The target is a coiled-coil protein from Legionella, and the binder is a nanobody. Residues are numbered sequentially along each chain as shown, not by an antibody numbering scheme.

Target sequence: MPLFTWGTLHEIGVVLSGWELNNLIKLNITLGSHFLNLENRLIAAEDEMQLLKQSNAQALTPEEQKRLEELKRTINNIDSEKKRCVPELNLISRLIETKKNQEQYWENLNLKKESQFNPGAGG

Starting nanobody, the first template: DVQLQESGGGLVQAGGSLRLSCAASGSTEDFDTEGWWRQAPGKEREFVARIINTPYKWLADSVKGRFTISIDSAENTLALQMNRLKPEDTAVYYCFANESFSYWGQGTQVTVSS

Backbone model:
């Protein structure tokens, strides 16, 4: 389940643009960890499906056929959730980059002011 | 119908660098994600790096600051630049791409000697 089920991507972006950098970073870690979990589960399901097909090249038992259908459903559900997460991950990453650039800009301005006040300190 | 082929692996001394490349054939413009995973002997496959809808990139904590992932869309290749290599980076490295289904390369061995 994606973390942002309460609004459009635009509405989510407006709200998050007001967040502090540290909170955006925490959210990115949470979303990134969730996405990695989805990838791990997808890979595991695909691996099991491949093993079923290889070990039973001619015919699957009724139980194996039922398991194959469960794996197909699992893969489809994970794919759908991954697709919903991708725009959110991209949005959070862009917002974090913007906030970092803003903070670096202000830090650089402060260093220039200190250098002008203390000309011998940089030497 | 998508085929991925890695290149650039090999033996390198600790502190050295390698550049892995992955060539894709077939329909590659529709991938949601592309990336690199690795598997050391006796370990499960682990995530190394991913790109989602270029240029948004994610790297595993263990390789941040040392590895860089990039795509050359004109050449349809995915690259992994690996700097300051450590013996712990020794593994088979797999190119990975996903849309509705996952595609994997055959793997390329990277060995980092101490």
């Amino acid at each position: 389940m994606p973390l942002f089920t309460w609004g459009t991507l635009h509405e989510i972006g407006v709200v998050l643009s007001g967040w502090e950098l540290n909170n955006l970073i925490k959210l990115n870690i949470t979303l990134g960890s969730h996405f990695l979990n989805l990838e791990n589960r997808l890979i595991a399901a695909e691996d099991e499906m491949q093993l079923l097909k290889q070990s039973n090249a001619q015919a699957l038992t009724p139980e194996e056929q039922k398991r194959l259908e469960e794996l197909k459903r699992t893969i489809n559900n994970i794919d759908s959730e991954k697709k919903r997460c991708v725009p959110e991950l991209n949005l959070i990453s862009r917002l974090i980059e913007t906030k970092k650039n803003q903070e670096q800009y202000w830090e650089n301005l402060n260093l220039k002011k200190e250098s002008q006040f203390n000309p011998g300190a940089g030497g | 119908d998508v085929q991925l082929q890695e290149s650039g692996g090999g033996l390198v001394q600790a502190g050295g660098s390698l550049r892995l490349s992955c060539a894709a054939s077939g329909s590659t413009e529709d991938f949601d994600t592309e990336g690199w995973w690795r598997q050391a002997p006796g370990k499960e496959r682990e995530f190394v790096a991913r790109i989602i809808n270029t240029p948004y990139k994610w790297l595993a904590d263990s390789v941040k600051g040392r590895f860089t992932i990039s795509i050359d869309s004109a050449e349809n290749t995915l690259a992994l630049q690996m700097n300051r290599l450590k013996p712990e980076d020794t593994a088979v490295y797999y190119c990975f791409a996903n849309e509705s289904f996952s595609y994997w390369g055959q793997g390329t061995q990277v060995t980092v000697s101490s």

All structures and effects below are computed with a structure prediction model; none has been confirmed by experiment.

## p.Ile52Thr

Ile52 sits in CDR2 of the nanobody, where its greasy side chain packs against Phe35 and Val86 of the target. The mutation p.Ile52Thr keeps a branched side chain but makes it smaller and partly polar.

Predicted binding is far weaker, and the template stays unchanged. The model no longer settles on a credible placement for the variant, so there are no new contacts to read. A likely reason is that threonine offers less hydrophobic surface to two nonpolar target residues.

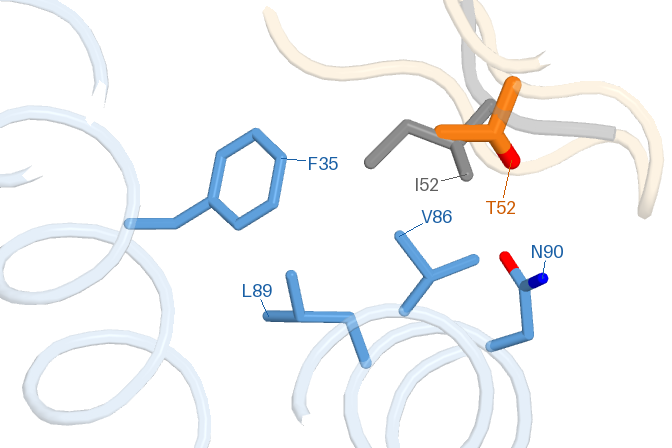
Close-up of p.Ile52Thr laid onto the earlier design's pose, with the old side chain in gray, the new one in orange and target residues Phe35, Val86, Leu89 and Asn90 in blue. Here and below, any dashes link polar atoms that lie close in one sampled model; some don't hold up in repeat predictions, and the text doesn't count them.

## p.Arg50Ile/p.Tyr56Leu/p.Ser102Asn

This variant carries three mutations. In CDR2, Arg50 packs on target Phe35 and forms a salt bridge with target Glu39, while Tyr56 packs on target Ser93 and Arg94. In CDR3, Ser102 hydrogen-bonds to target Glu46 through both its backbone and its side chain.

The modelled interaction gets much weaker, and the template is kept. No reliable docked arrangement emerges. Isoleucine cannot replace the charge of Arg50, which may contribute, but the three mutations arrive together and the loss cannot be assigned to any one of them.

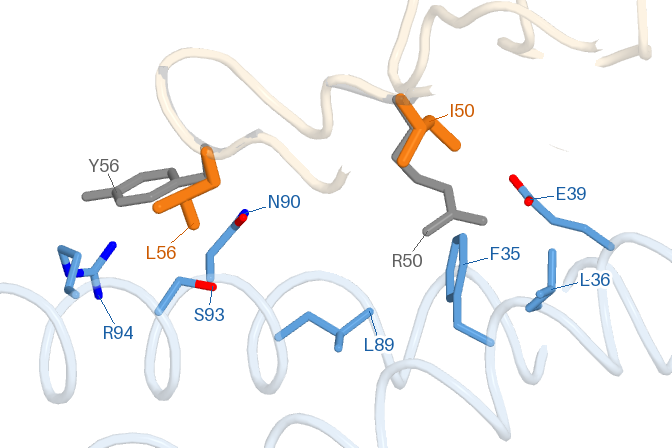
Close-up of p.Tyr56Leu and p.Arg50Ile laid onto the earlier design's pose, with target residues including Phe35, Glu39, Ser93 and Arg94.

## p.Thr33Ser

Thr33, in CDR1, packs on target Phe35. The mutation p.Thr33Ser removes one methyl group and keeps the hydroxyl.

Predicted binding is essentially unchanged, so the template stays as it is. Ser33 still packs on Phe35 and also hydrogen-bonds to target Glu39. The two side chains are close in size and polarity, which probably explains why the swap is tolerated.

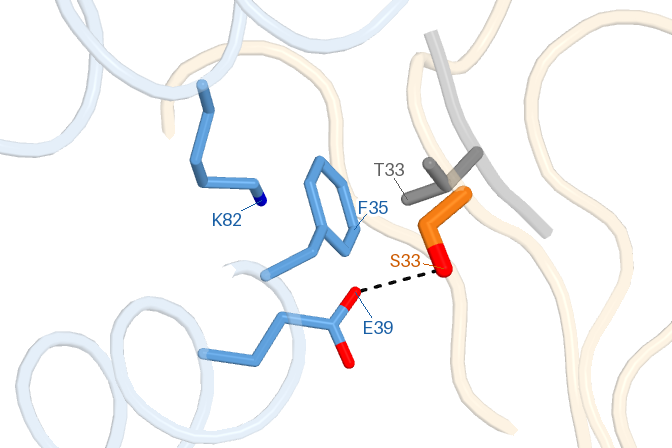
Close-up of p.Thr33Ser, with target residues Phe35, Glu39 and Lys82.

## p.Trp58Ile

Trp58 lies in CDR2 and packs on target Leu89. The mutation p.Trp58Ile keeps the side chain hydrophobic but replaces a broad aromatic ring system with a much smaller aliphatic group.

The mutation is predicted to diminish binding severely, and the template does not change. The variant has no trustworthy pose. Being hydrophobic is apparently not enough here; the lost size and aromatic surface are the likely cause.

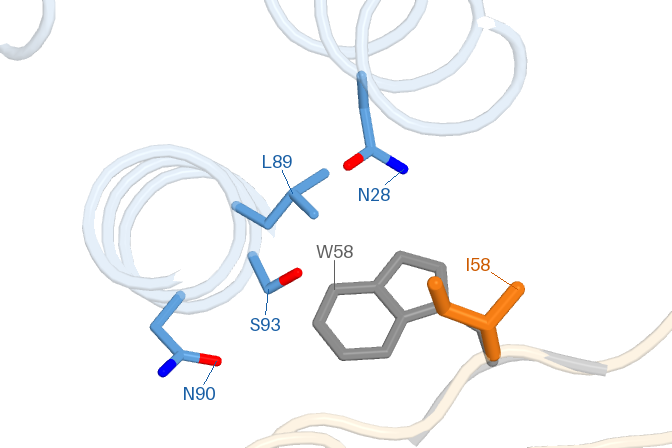
Close-up of p.Trp58Ile laid onto the earlier design's pose, with target residues Asn28, Leu89, Asn90 and Ser93.

## p.Ser100Tyr

Ser100, in CDR3, makes only marginal contact with target Asp79 and Lys83. The mutation p.Ser100Tyr puts a large aromatic side chain with a hydroxyl in its place.

The modelled interaction stays about as strong as before, and the template is retained. Tyr100 does find partners: it hydrogen-bonds to target Asn76 and packs on Asn76 and Asp79. Those contacts bring no predicted gain, and the contact list does not say why. More contacts need not mean stronger predicted binding.

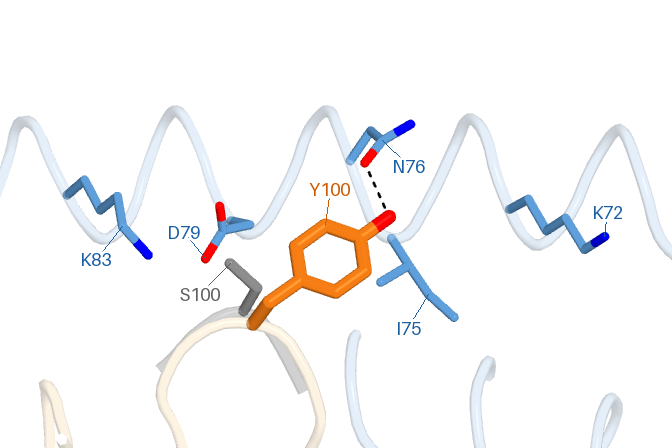
Close-up of p.Ser100Tyr, with target residues Lys72, Ile75, Asn76, Asp79 and Lys83.

## p.Ser102Tyr

Ser102 is the CDR3 residue that hydrogen-bonds to target Glu46 through both backbone and side chain. The mutation p.Ser102Tyr keeps a hydroxyl but adds an aromatic ring.

Predicted binding drops sharply, and the template is left alone. The model finds no dependable pose. Since tyrosine can also hydrogen-bond, its added bulk is the more plausible problem.

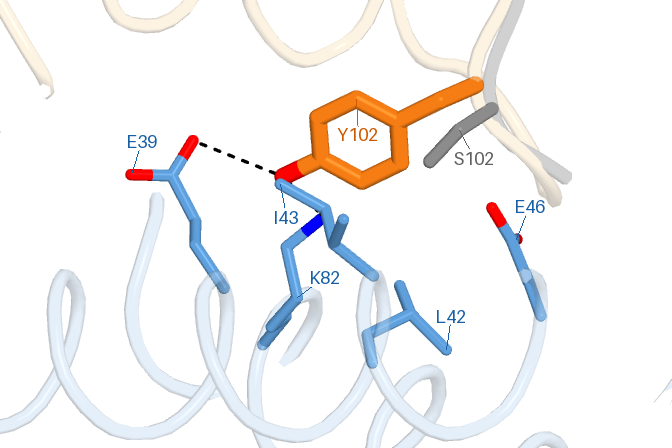
Close-up of p.Ser102Tyr, with target residues Glu39, Leu42, Ile43, Glu46 and Lys82.

## p.Tyr56Leu/p.Trp58Ile/p.Phe101Arg

Two CDR2 aromatics and one CDR3 aromatic change together. In the template, Tyr56 packs on target Ser93 and Arg94, Trp58 on target Leu89, and Phe101 on target Glu46.

The modelled interaction gets weaker, and the template stands. This time a pose is available, and its contacts are thin: Leu56 grazes target Gly32, Ile58 grazes Gly32 and Leu36, and Arg101 grazes Glu46. Losing three aromatic surfaces at once fits the result, though their shares cannot be separated. The drop is smaller than for p.Trp58Ile alone, which the contacts do not explain.

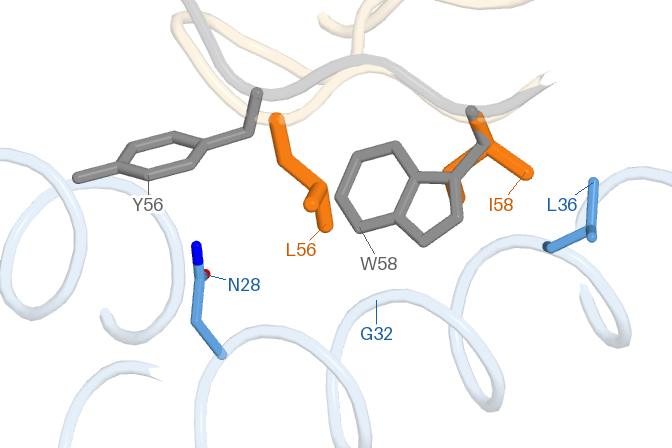
Close-up of p.Tyr56Leu and p.Trp58Ile with the old binder laid onto the new pose, and target residues Asn28, Gly32 and Leu36.

## p.Tyr56Ile/p.Asn98Ser/p.Phe101Arg

Tyr56 and Phe101 have the same template contacts as in the previous variant. Asn98, in CDR3, hydrogen-bonds to target Lys82, and here it becomes the smaller serine.

Weaker binding is predicted, and the template is not replaced. Ile56 still packs on target Ser93 and Ser98 keeps the bond to Lys82, but Arg101 has only slight contact with target Leu42 and Glu46. Elsewhere, Asp32 loses its salt bridge with target Lys83, and both Thr33 and Arg50 lose their packing on target Phe35. The backbone of Glu99 gains a hydrogen bond to Lys82, and Thr33 now packs on target Glu39. The shared loss of aromatic surface at 56 and 101 may matter, but no single mutation can be blamed.

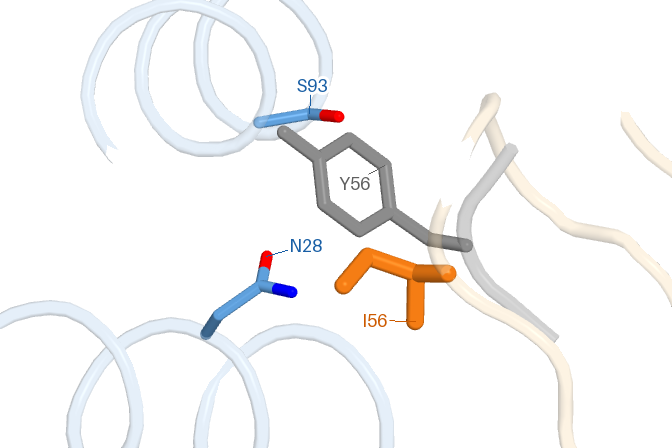
Close-up of p.Tyr56Ile with the old binder laid onto the new pose, and target residues Asn28 and Ser93.

## p.Thr33Arg

Position 33 returns, with Thr33 still packing on target Phe35. The mutation p.Thr33Arg introduces a long, positively charged side chain. Target Glu39 is nearby, but so are target Lys82 and Lys83.

The mutation is predicted to weaken binding greatly, and the template remains. There is no convincing pose to interpret. The likely difficulty is the size and charge of arginine at a position where small, neutral serine is tolerated.

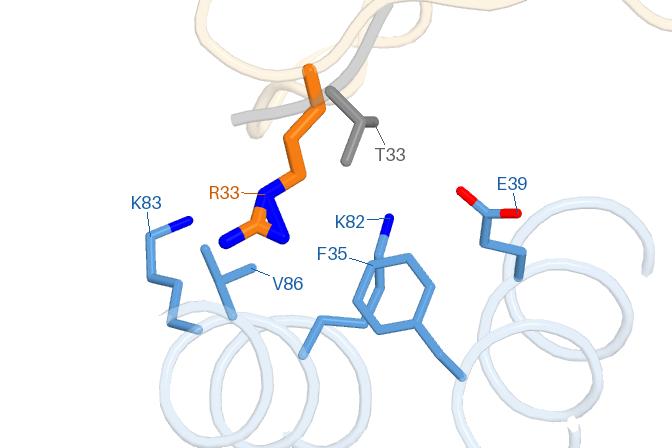
Close-up of p.Thr33Arg laid onto the earlier design's pose, with target residues Phe35, Glu39, Lys82, Lys83 and Val86.

## p.Tyr56Arg

Tyr56 packs on target Ser93 and Arg94. The mutation p.Tyr56Arg exchanges its aromatic ring for a flexible, positively charged chain.

Much weaker binding is predicted, and the template is unchanged. The model cannot place the variant with any confidence. One likely factor is that arginine brings positive charge close to target Arg94 while giving up the aromatic ring.

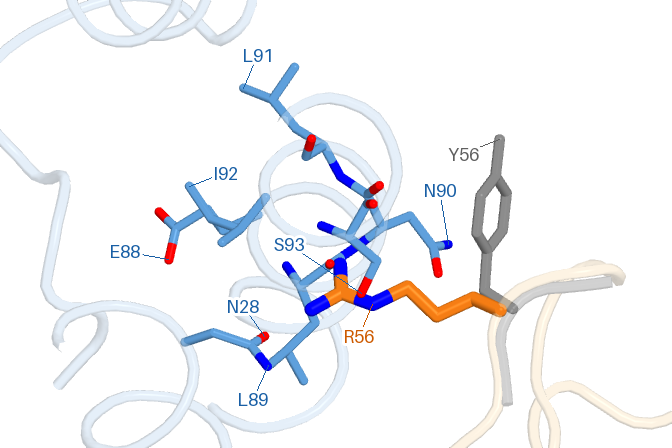
Close-up of p.Tyr56Arg laid onto the earlier design's pose, with target residues including Asn28, Leu89, Asn90, Ile92 and Ser93.

## p.Pro55Ile

Pro55, in CDR2, has no steady contact with the target. The mutation p.Pro55Ile replaces its compact ring with a branched aliphatic side chain.

This variant is predicted to boost binding, and it becomes the new template. Ile55 packs on target Asn90. Around it, Tyr56 gains packing on target Leu89, while Trp58 moves its packing from Leu89 to target Ile29. Asp32 is no longer held close to the like-charged target Asp79, and Thr33 loses its packing on Phe35. The added side-chain contact probably helps, but with so many neighbors shifting, it may not be the whole story.

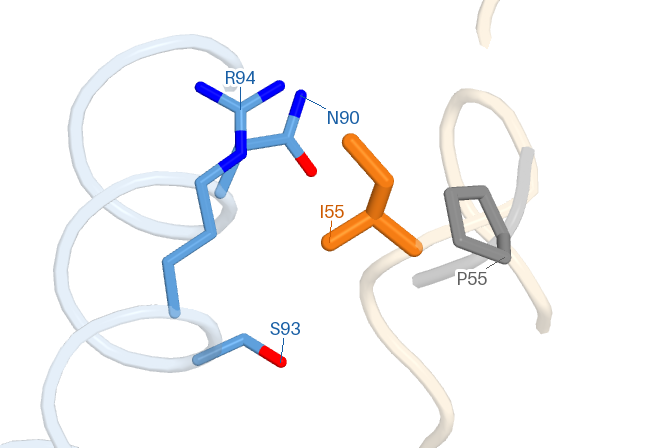
Close-up of p.Pro55Ile, with target residues Asn90, Ser93 and Arg94.

## p.Asp32Tyr/p.Thr33Ser/p.Arg50Tyr

In the new template, Asp32 and Thr33 of CDR1 touch the target only lightly, the first at Lys83 and the second at Phe35 and Glu39. Arg50 of CDR2 packs on target Phe35 and Glu39 and forms a salt bridge with Glu39. All three residues change at once.

Stronger binding is predicted, and the triple variant takes over as the template. Tyr32 packs on target Phe35, Lys82, Lys83 and Val86 and hydrogen-bonds to Asp79. Ser33 packs on Phe35 and hydrogen-bonds to Glu39. Tyr50 gives up the salt bridge, but packs on Phe35 and Leu36 and hydrogen-bonds to the backbone of Gly32. Tyrosine can combine aromatic packing with hydrogen bonding, which plausibly suits this mixed surface. The gain belongs to the set, although p.Thr33Ser alone was neutral in the first template.

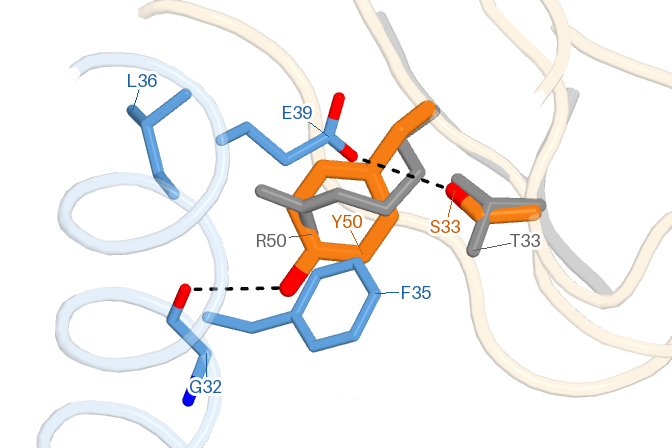
Close-up of p.Arg50Tyr and p.Thr33Ser, with target residues Gly32, Phe35, Leu36 and Glu39.

## p.Ser33Trp/p.Ile55Tyr/p.Phe96Asn

Ser33 now packs on target Phe35 and hydrogen-bonds to Glu39. Ile55 makes light contact with target Asn90 and Ser93, and Phe96 of CDR3 packs on target Ile43. This variant enlarges the first two side chains and makes the third small and polar.

The modelled interaction becomes far weaker, so the template is kept. No pose is reliable enough to describe. Tryptophan may be too bulky at position 33, where arginine also failed to settle, but the three effects remain tangled.

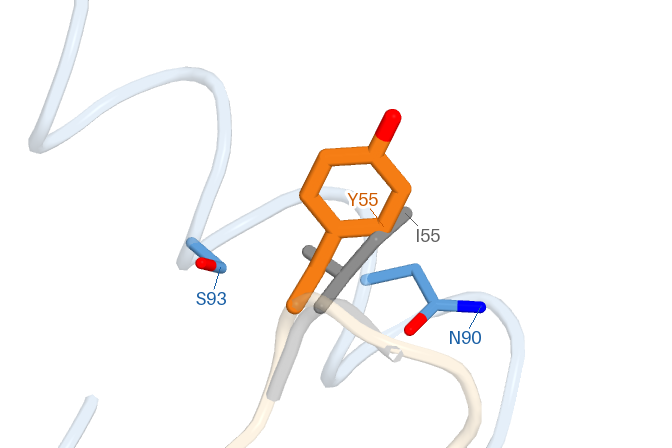
Close-up of p.Ile55Tyr laid onto the earlier design's pose, with target residues Asn90 and Ser93.

## p.Ile52Thr in the current template

The first mutation is tried again in a changed setting. Ile52 now packs on target Phe35, Val86 and Leu89.

Here predicted binding barely moves, and the template stays. Thr52 keeps its packing on Phe35 and Val86, loses Leu89, and hydrogen-bonds to target Asn90; Ser33 loses its bond to Glu39. The new polar contact may offset the lost hydrophobic surface. The same mutation was severely unfavorable in the first template, so its predicted effect depends on the surrounding residues.

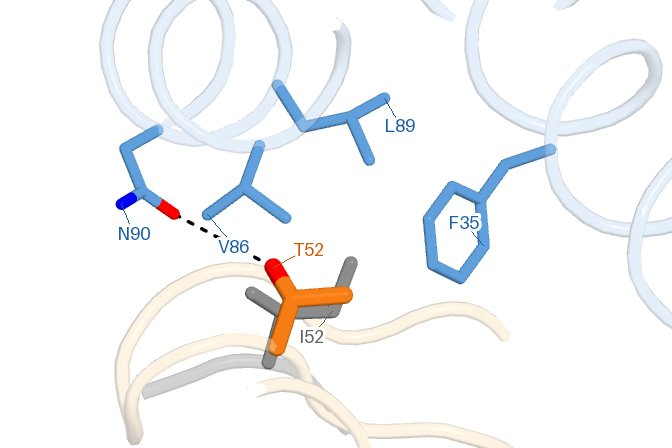
Close-up of p.Ile52Thr, with target residues Phe35, Val86, Leu89 and Asn90.

## p.Phe96Lys

Phe96 packs on target Ile43. The mutation p.Phe96Lys exchanges the aromatic ring for a long chain ending in a positive charge, with both target Glu39 and target Lys82 in the neighborhood.

The mutation is predicted to strengthen binding, and this variant becomes the template. Lys96 forms a salt bridge with Glu39 and still packs on Ile43, despite sitting near the like-charged Lys82. Trp37 gains packing on Glu39, and Asn98 switches its hydrogen bond from Lys82 to Glu39, while Ser33 loses its own bond there. Pairing opposite charges at Glu39 is the likely benefit, especially as Arg50 no longer fills that role.

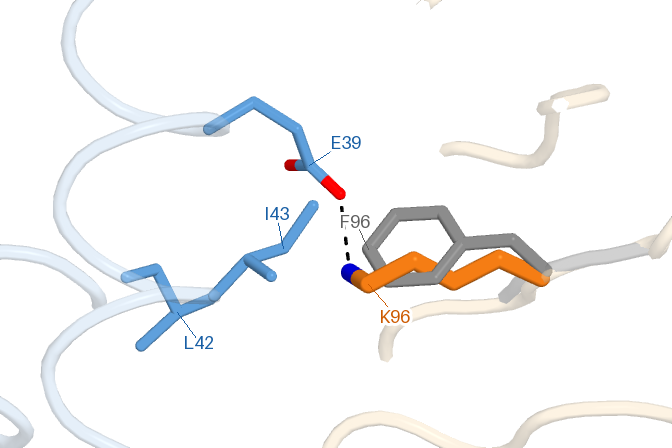
Close-up of p.Phe96Lys, with target residues Glu39, Leu42 and Ile43.

## p.Tyr56Asn

Tyr56 is now much more engaged than at the start. It packs on target Asn28, Gly32, Leu89 and Ile92, and its side chain hydrogen-bonds to both the backbone and the side chain of Asn28. The mutation p.Tyr56Asn keeps polarity but removes the ring.

Predicted binding falls steeply, and the template holds. Asn56 packs only on Leu89 and hydrogen-bonds to that residue's backbone. The backbone bond from Ser102 to target Glu46 also disappears. The small side chain probably cannot cover the surface that tyrosine does.

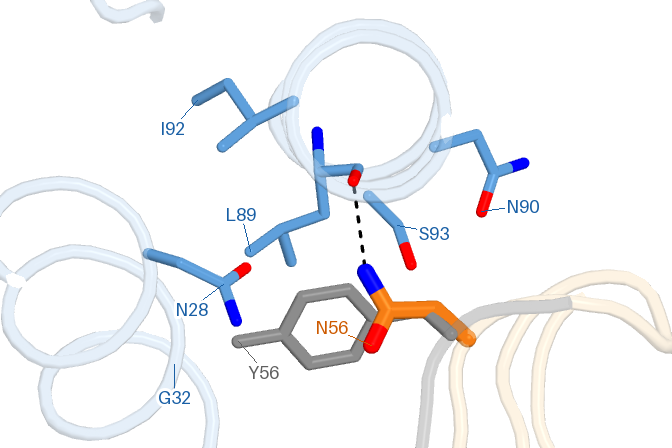
Close-up of p.Tyr56Asn, with target residues including Asn28, Gly32, Leu89 and Ile92.

## p.Ile55Val

Ile55 makes slight contact with target Asn90 and Ser93. The mutation p.Ile55Val shortens it by one carbon and keeps it branched and hydrophobic.

There is next to no change in predicted binding, and the template is not updated. Val55 touches the same two residues just as lightly, though Tyr56 loses its packing on Gly32. The close similarity of the two side chains is a sufficient likely explanation.

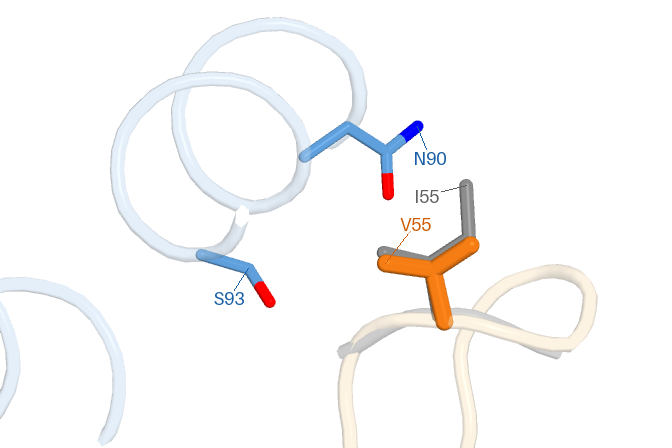
Close-up of p.Ile55Val, with target residues Asn90 and Ser93.

## p.Tyr56Phe

Tyr56 has the same contacts as before p.Tyr56Asn. The mutation p.Tyr56Phe keeps the aromatic ring and removes only the hydroxyl.

The modelled interaction gets weaker, and the template is retained. Phe56 still packs on Asn28, Gly32 and Leu89, but both hydrogen bonds to Asn28 are gone, as are the packing on Ile92 and the backbone bond from Ser102 to Glu46. The missing hydroxyl is the probable root of the loss. The drop is smaller than with asparagine, which suggests that the ring matters too.

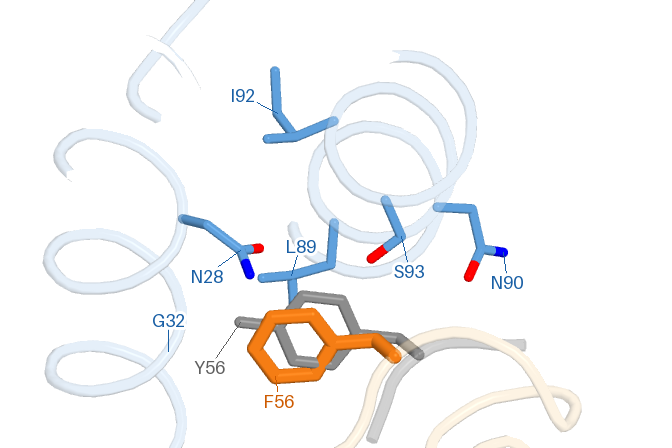
Close-up of p.Tyr56Phe, with target residues including Asn28, Gly32, Leu89 and Ile92.

## The overall best design

The best design is the p.Phe96Lys variant, which also carries p.Asp32Tyr, p.Thr33Ser, p.Arg50Tyr and p.Pro55Ile. Its predicted binding is far stronger than that of the starting nanobody.

Best nanobody sequence: DVQLQESGGGLVQAGGSLRLSCAASGSTEDFYSEGWWRQAPGKEREFVAYIINTIYKWLADSVKGRFTISIDSAENTLALQMNRLKPEDTAVYYCKANESFSYWGQGTQVTVSS

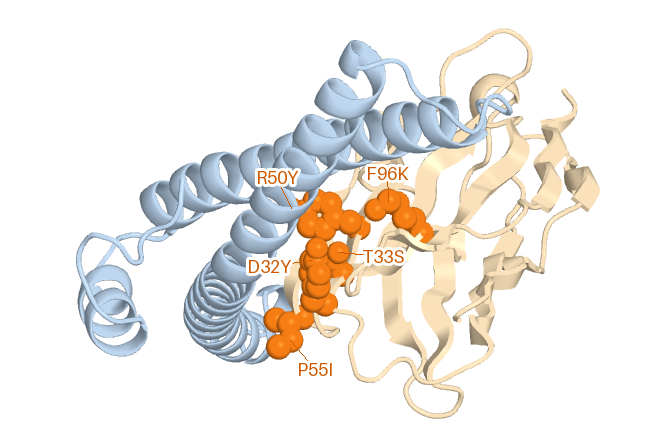
The whole final complex, with the target in pale blue, the binder in pale orange and the side chains that differ from the start as orange spheres.

## What this target wants from a binder

The predictions favor a nanobody that covers the nonpolar helical surface around target Phe35, Leu36, Val86 and Leu89 while also satisfying the polar and charged residues beside it.

CDR2 carries much of this work. Position 56 favors tyrosine: its ring and its hydroxyl both appear to count, and every replacement tried there, alone or in combination, gives weaker predicted binding. Position 58 favors tryptophan over isoleucine. Position 52 suits isoleucine, with threonine acceptable only in the later template. At position 55, isoleucine and valine are nearly equivalent, and isoleucine is favored over proline. Tyrosine at 50 belongs to a favorable set, but its separate contribution is unknown.

In CDR1, position 33 favors a small, neutral side chain; arginine is strongly unfavorable, and tryptophan appears only in a failed combination. Tyrosine at 32 reaches Asp79 and its neighbors, again with its own share unresolved.

In CDR3, position 96 favors lysine, which can pair with Glu39 and still pack on Ile43. Position 102 favors serine facing Glu46, and tyrosine there is best avoided. Position 100 appears permissive. Arginine at 101 occurs only in weaker combinations, so caution is warranted rather than a firm rule.

Overall, the predictions favor matching charge at Glu39, keeping the key aromatics, and avoiding bulk at positions 33 and 102. They also favor retesting a mutation when its surroundings change, as position 52 shows.